# Designing a minibinder against a bacterial phosphoesterase

Target, a bacterial phosphoesterase: MLMAVMSDSHDNIANMRKAVAKVREAGCEMILHCGDFVAPFMLAELDMAGIPVHGVFGNNDGDRYLLTKNALTVHKNITLHGDFGRLAADGRQVAFIHDGTIADDLAGGGRYDIVCFGHFHVWMQKKVNHTLVVNPGELLGKDDTPGFCVVDTAALLAERVLI

Starting minibinder: QRELNRIFEEVREEFADMFLEDPSLIDRMFSEEEKEYYRKGLAYGEDESDVLRSFATYLSHRLKMKVEDYLQ

The two are predicted to dock like this:
């Protein structure tokens, strides 16, 4: 499947909208958001993608109660996993966390095919053993060109998408 | 950094109180693009108070980032 991986959208409404449009254009079947949504109303943009969304909290997600309430009540395509997320995507085991300090350890443990993280606002992909490790960069556009990535779960390869 | 986070948590609560008391501040303080989220939130079925708190969180974080940028 094609899985959109994004992070660190913060207060950038326009970039979130552009990202969702590109997710739909690419035919992604899922979105992973690695944290720092910040304003709870940003979930409305992710809802408009019309596909399953999975998220974790970042260090700037201080309004966790309202984020969770809205995902459970009005944005039901959005699942917030707390501080650490795990799921299966077409038989691939996926882990995602905002702060990637432990990302190499997660990848090296042999339990995951894909490890996604955010926080550092820097696009990267690498392999640790057989595991794809990805930071999609930032949607905010503060420290780098704003973008996200599309992960092909069959190929275990990420392609950057600039916005 | 810890002091700045604490200050802007207090700023967020003050904005939330202001917006809850006077929702017309949304029209006066935000751009047309930003104000769209008031209507979207209500259309999705969010409580008005939750929508107003979202604006407080949005504004507080935006101001905090500007201060962080200035201090660099």
């Amino acid at each position: 499947m094609l899985m959109a991986v994004m992070s660190d959208s913060h207060d950038n409404i326009a970039n979130m909208r552009k990202a969702v449009a590109k997710v739909r254009e690419a035919g992604c079947e899922m979105i992973l958001h690695c944290g720092d949504f910040v304003a709870p109303f940003m979930l409305a943009e992710l809802d408009m993608a019309g596909i399953p969304v999975h998220g974790v909290f970042g260090n700037n997600d201080g309004d966790r109660y309202l984020l969770t309430k809205n995902a459970l009540t009005v944005h039901k395509n959005i699942t917030l996993h707390g501080d650490f997320g795990r799921l299966a995507a077409d038989g691939r085991q996926v882990a995602f966390i905002h702060d990637g300090t432990i990302a190499d350890d997660l990848a090296g443990g042999g339990r995951y095919d894909i490890v996604c993280f955010g926080h550092f606002h820097v696009w990267m992909q690498k392999k640790v053993n057989h595991t794809l490790v990805v930071n999609p960069g930032e949607l905010l556009g503060k420290d780098d060109t704003p973008g996200f990535c599309v992960v092909d779960t069959a190929a275990l390869l990420a392609e950057r998408v600039l916005i | 950094q810890r002091e700045l986070n604490r200050i802007f948590e207090e700023v967020r609560e003050e904005f939330a109180d202001m917006f809850l008391e006077d929702p017309s501040l949304i029209d006066r303080m935000f751009s047309e693009e930003e104000k769209e989220y008031y209507r979207k939130g209500l259309a999705y079925g969010e409580d008005e108070s939750d929508v107003l708190r979202s604006f407080a969180t949005y504004l507080s974080h935006r101001l905090k980032m500007k201060v962080e940028d200035y201090l660099q």

Every structure and binding outcome here is a computed prediction, not a measurement.

## Round 1

How does predicted affinity change with the binder mutation F55N?

Result: Predicted affinity falls, and the starting design remains the running best. F55, on binder helix 4, rests against the target's F41, whereas the asparagine variant cannot be placed reliably on the target. A small polar amide is probably a poor substitute for a ring beside this aromatic side chain.

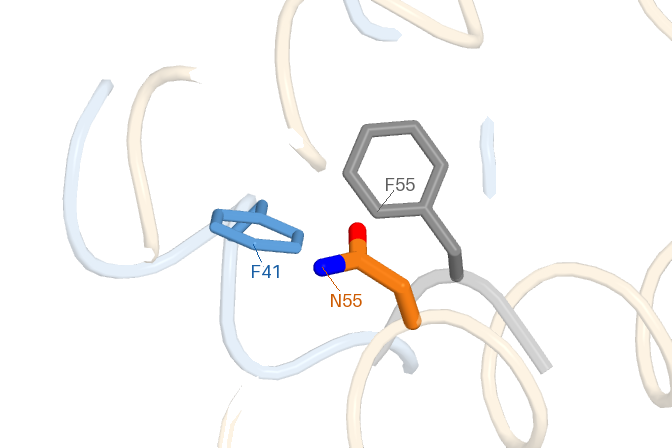
F55N beside target F41, with the old side chain in gray, the new one in orange and the target in blue. Here and below, any dashes link polar atoms that lie close in one sampled model; the description keeps to bonds found in a majority of the models.

## Round 2

If we introduce D50N/T57V/Y58L/H61F, should we expect the binder to improve?

Result: No, expect a decline. All four positions lie on binder helix 4. D50 forms a salt bridge with target K69, T57 touches target V38 and P40, Y58 covers target D11, I13, A39 and F41, and H61 hydrogen-bonds to target H10. The variant has no dependable bound model, and the loss cannot be assigned to any one mutation.

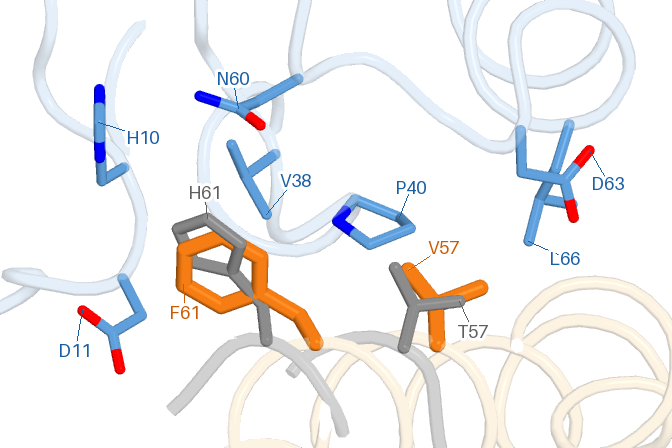
H61F and T57V with target H10, V38, P40 and N60.

## Round 3

Suppose the budget covers only variants predicted to bind better. Does E14R/K40L/E46Y/T57S qualify?

Result: It does; predicted binding rises sharply, and this becomes the running best. In the binder's loop, E46 reaches target N70 and V74, while Y46 also lies against target F41, A44 and H75, trading a hydrogen bond to N70 for one to H75. On helix 3, K40L gives up a salt bridge with target E45, but removes a positive charge near target R17 and adds nonpolar contact with target I13. S57 touches target A39 instead of V38 and P40, and position 14 makes no lasting contact in either form.

Elsewhere, binder R12 gains contact with target G62 and D63, and binder Y44 with target F41, while binder E33 and Y37 lose their links to target R17 and E45, respectively. Better nonpolar packing and less repulsion may explain the gain, but no mutation is tested alone.

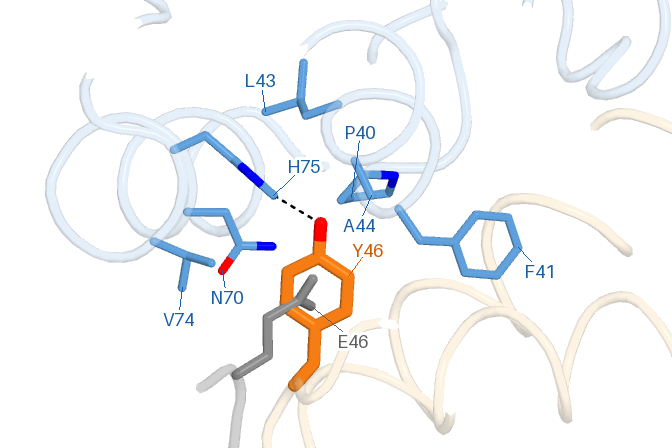
E46Y among target F41, A44, N70, V74 and H75.

## Round 4

Does H61M leave the binder's predicted affinity intact?

Result: No, predicted affinity drops steeply. H61, on binder helix 4, hydrogen-bonds to target H10 and nestles against target V38 and N60. With methionine, no convincing complex emerges. A flexible, nonpolar chain lacks histidine's ring and its hydrogen-bonding nitrogens, which suggests that bulk alone is not enough here.

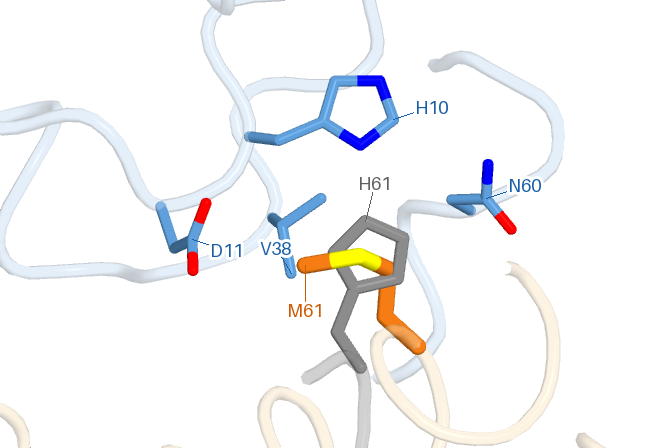
H61M with target H10, D11, V38 and N60.

## Round 5

Does R12Y/Y58L/E68R/Q72E represent an improvement in predicted binding?

Result: No, a large regression is predicted. In the running best, binder R12 hydrogen-bonds to the backbone of target G62 and lies against target D63, and binder Y58 touches target D11. E68 only grazes target K142, and Q72 has no regular partner. The variant's placement is uncertain, but the old contacts make positions 12 and 58 the likelier causes.

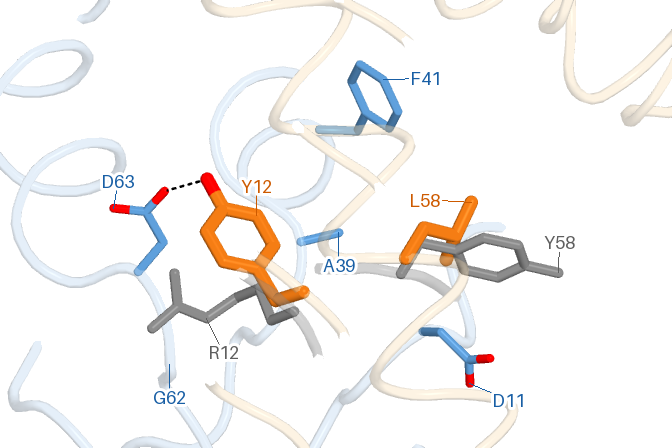
R12Y and Y58L with target D11, A39, F41, G62 and D63.

## Round 6

What happens to predicted affinity with Y37M/L40N/Y58D/M65D?

Result: Predicted affinity falls a long way. Binder Y37 and L40, on helix 3, cover target I13, and Y37 also meets target F41. On helix 4, Y58 touches target D11, and M65 brushes target H10 and L140. The new contacts cannot be modelled reliably. Losing nonpolar surface and putting an aspartate near target D11 could both hurt, though their effects cannot be separated.

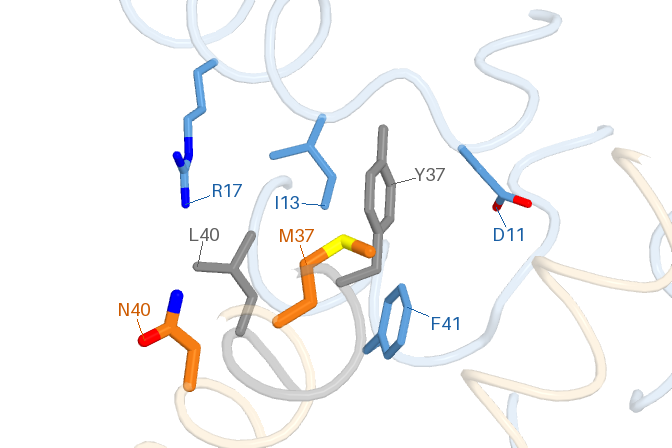
Y37M and L40N, laid onto the earlier design's pose, with target D11, I13, R17 and F41.

## Round 7

Should we expect Y46T/R53I/F55M/E68Q to improve the binder?

Result: No, expect a steep decline. The binder gives up the Y46 ring that spans from target F41 to H75, along with the salt bridge from R53, on helix 4, to target D63. Binder F55 and E68 make only glancing contacts beforehand. The first two mutations are therefore the stronger suspects, although there is no trustworthy bound structure to check.

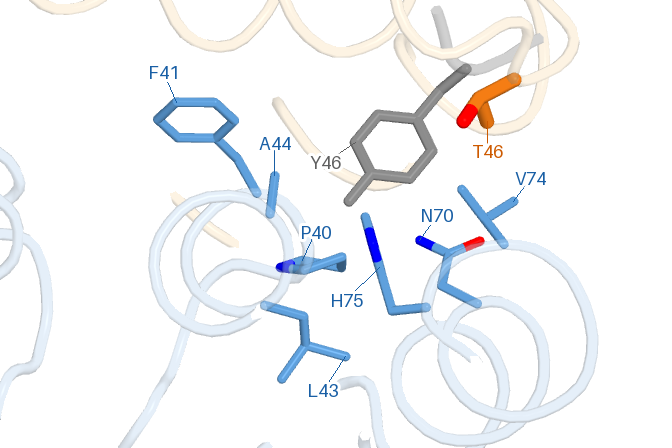
Y46T among target F41, A44, N70, V74 and H75.

## Round 8

If only predicted improvements are worth making, does Y37F/L40K/G41I/S54D qualify?

Result: It doesn't; predicted binding goes far down. Binder S54, on helix 4, hydrogen-bonds to the backbone of target F41, and binder Y37 and G41 also lie by that residue. A charged aspartate at 54 or a bulky isoleucine at 41 may crowd this patch, while L40K replaces a nonpolar partner of target I13. With no settled pose for the variant, these remain guesses.

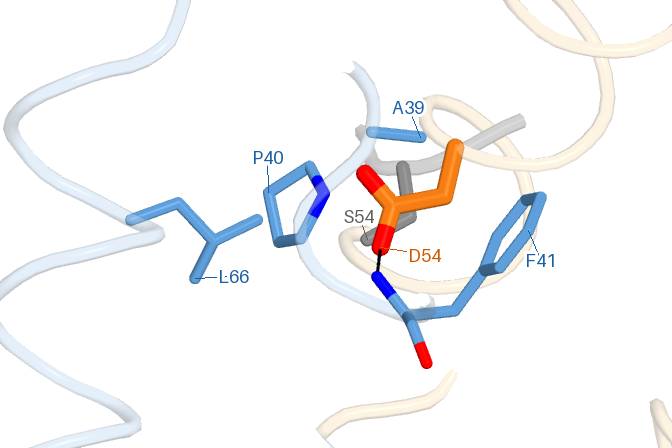
S54D with target A39, P40, F41 and L66.

## Round 9

Is predicted affinity preserved with R12K/D50S/S54D/K64Q?

Result: No, it is predicted to drop heavily. Each original binder residue makes a polar link to the target: R12 to the G62 backbone, D50 to K69, S54 to the F41 backbone and K64 to N60. The replacements are polar too, yet give no reliable complex, so length and charge probably matter. S54D again appears in a losing variant, but again in company.

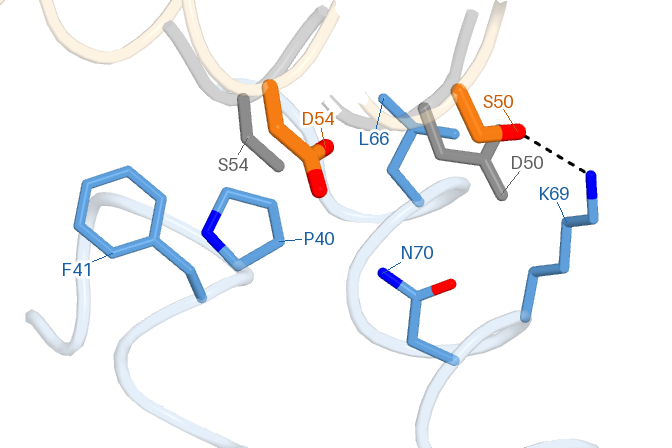
S54D and D50S with target P40, F41, L66 and K69.

## Round 10

Is R12Y on its own an improvement in predicted binding?

Result: No, it is a major predicted regression. From binder helix 1, arginine donates a hydrogen bond to the backbone of target G62 and brings a positive charge alongside target D63. The tyrosine variant finds no clear binding position, plausibly because a rigid, neutral ring cannot do both jobs. This mutation alone could account for round 5.

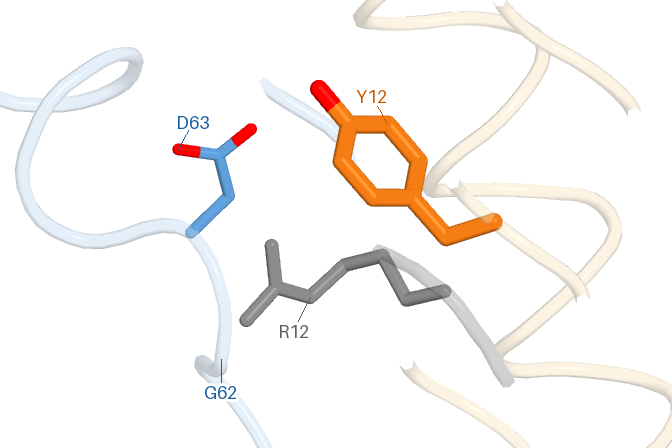
R12Y beside target G62 and D63.

## Round 11

Describe the change in predicted affinity that results from R53I.

Result: Predicted affinity falls sharply. Binder R53 forms a salt bridge with target D63 and leans on target L66. Isoleucine is short, branched and uncharged, and the variant's pose is unresolved. Together with round 10, this suggests that the area around target D63 favors long, positive side chains.

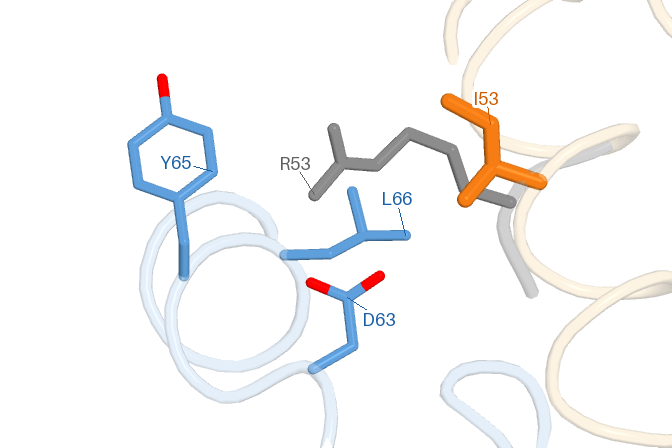
R53I with target D63, Y65 and L66.

## Round 12

If we introduce N5D, should we expect a better binder?

Result: Yes, improvement is expected, and N5D joins the running best. N5, on binder helix 1, only skims target N59 and N60, and D5 has no persistent contact. Elsewhere, binder E33 regains its salt bridge to target R17, and binder Y37 its hydrogen bond and packing with target E45. Binder L40 leaves target I13, and binder Y44 leaves target F41 and E45. Helix 3 may settle differently, but the contacts at position 5 do not explain the gain.

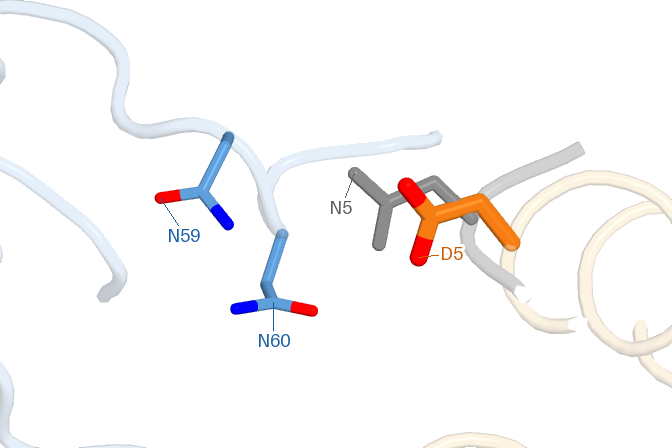
N5D with target N59 and N60.

## Round 13

With funds only for predicted gains in binding, does S57Y make the cut?

Result: It doesn't; predicted binding is far weaker. S57, on binder helix 4, touches target A39. Tyrosine keeps that contact, reaches target P40 and hydrogen-bonds to target D63. However, binder S54 loses contact with target P40, and binder Y58 with target A39. The large ring seems to win its contacts at the expense of its neighbors' fit.

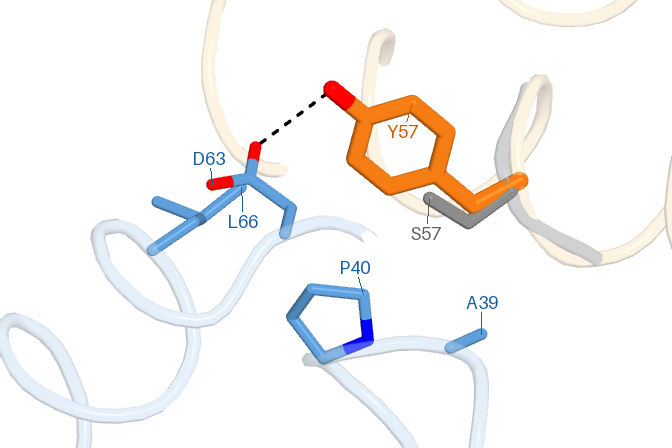
S57Y with target A39, P40, D63 and L66.

## Round 14

Does D69I leave predicted affinity intact?

Result: No, predicted affinity drops greatly. D69, near the end of binder helix 4, forms a salt bridge with target K142, while isoleucine finds no stable partner. Binder Y44 also loses contact with target D47 and V74, and binder Y58 with target F41. The charge pair may act as an anchor that keeps distant parts of the interface seated.

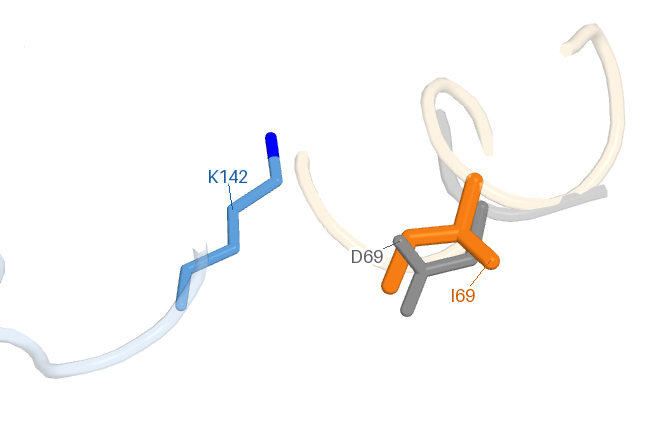
D69I beside target K142.

## Round 15

Does Y46L represent an improvement in predicted binding to the target?

Result: Yes, an improvement is predicted, and Y46L is carried into the running best. Leucine keeps the binder's loop against target N70 and V74, but gives up packing with target F41 and H75 and hydrogen bonds to H75 and the P40 backbone. Binder Y44 also loses target A44, and binder D47 its salt bridge to target K69. These losses do not explain the gain, though a compact nonpolar side chain may sit more easily beside target V74.

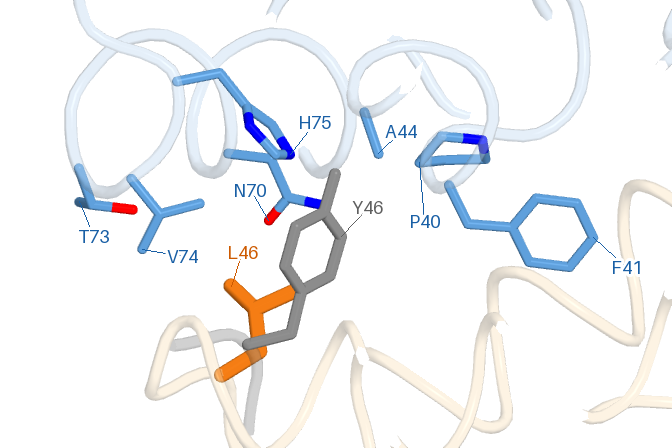
Y46L among target P40, F41, N70, V74 and H75.

## Round 16

How does predicted affinity respond to D17E/Y44R/L46F/Y58F?

Result: Predicted affinity falls. Y44, on binder helix 3, lies across target D47, V74 and H75, while arginine retains only V74. F46 adds contact with target H75, F58 adds target I13, and position 17 stays out of steady contact. Binder R12 also loses its hydrogen bond to target G62. The losses at 44 and 12 may outweigh the added packing, but no single mutation can be blamed.

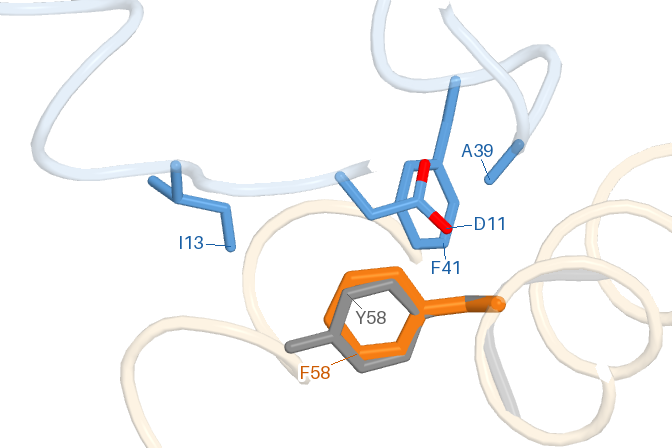
Y58F with target D11, I13, A39 and F41.

## Round 17

Would we expect D50I to improve the binder?

Result: No, expect a large decline. D50, on binder helix 4, rests on target L66 and pairs with target K69. Isoleucine might seem a good neighbor for L66, but it cannot form the salt bridge, and the variant yields no credible bound arrangement. The charge probably matters, which also fits the losing variants containing D50N and D50S.

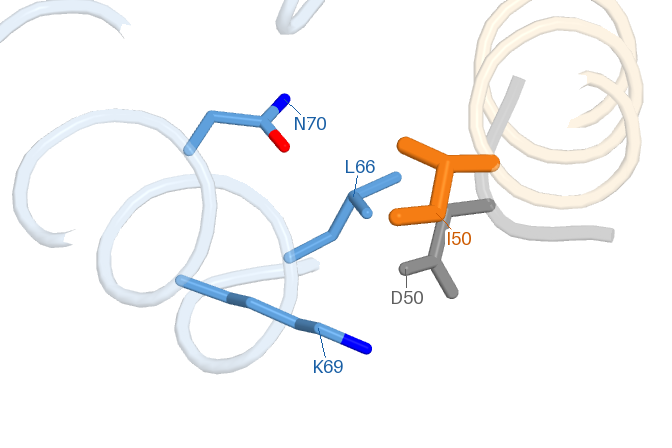
D50I with target L66, K69 and N70.

## Round 18

On a budget reserved for better predicted binders, does D47E qualify?

Result: It doesn't; predicted binding is about flat, and the running best keeps D47. In this binder loop, aspartate and glutamate both make only marginal contact with target K69. Lengthening the side chain while keeping its charge appears to change little.

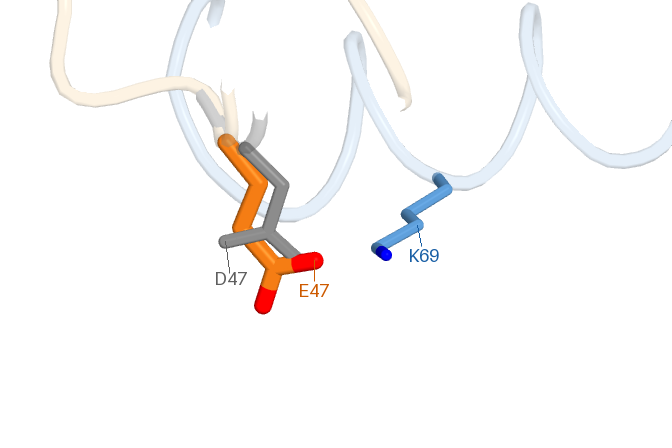
D47E beside target K69.

## The best design

The best design overall comes from round 15. It carries N5D/E14R/K40L/E46L/T57S relative to the start, is predicted to bind far better, and has a confidently modelled interface.

Final sequence: QRELDRIFEEVRERFADMFLEDPSLIDRMFSEEEKEYYRLGLAYGLDESDVLRSFASYLSHRLKMKVEDYLQ

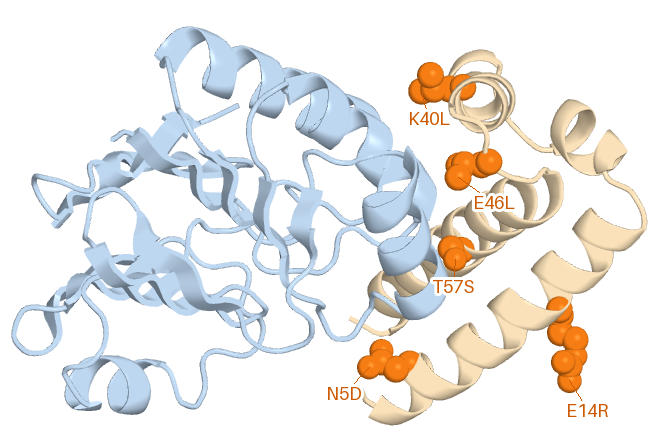
The final complex, with the target in pale blue, the binder in pale orange and the side chains that differ from the start as orange spheres.

## What this target wants from a binder

The predictions favor aromatic cover for the target's nonpolar patch of I13, A39 and F41, supplied by binder Y37, F55 and Y58. Around target V74, they favor binder Y44 and a leucine at 46, which does better than tyrosine. Near target A39 and P40, small side chains such as binder S54 and S57 appear to suit best. The evidence for binder positions 37, 44, 54 and 58 comes only from contacts and combined mutations.

Around this core, the predictions favor specific polar partners. Single mutations support binder arginines at 12 and 53 near target D63, histidine at 61 against target H10, and aspartates at 50 and 69 facing target K69 and K142, although R53 is not among the final model's main contacts. That model also pairs binder E33 and E36 with target R17, and binder K64 with target N60.

The predictions argue against swapping the tested polar anchors for nonpolar or aromatic residues, placing a small polar residue at binder position 55, or putting a large ring at 57. Extra contacts alone are a poor guide: S57Y gains some and is predicted to bind far worse, while Y46L sheds some and is predicted to bind better.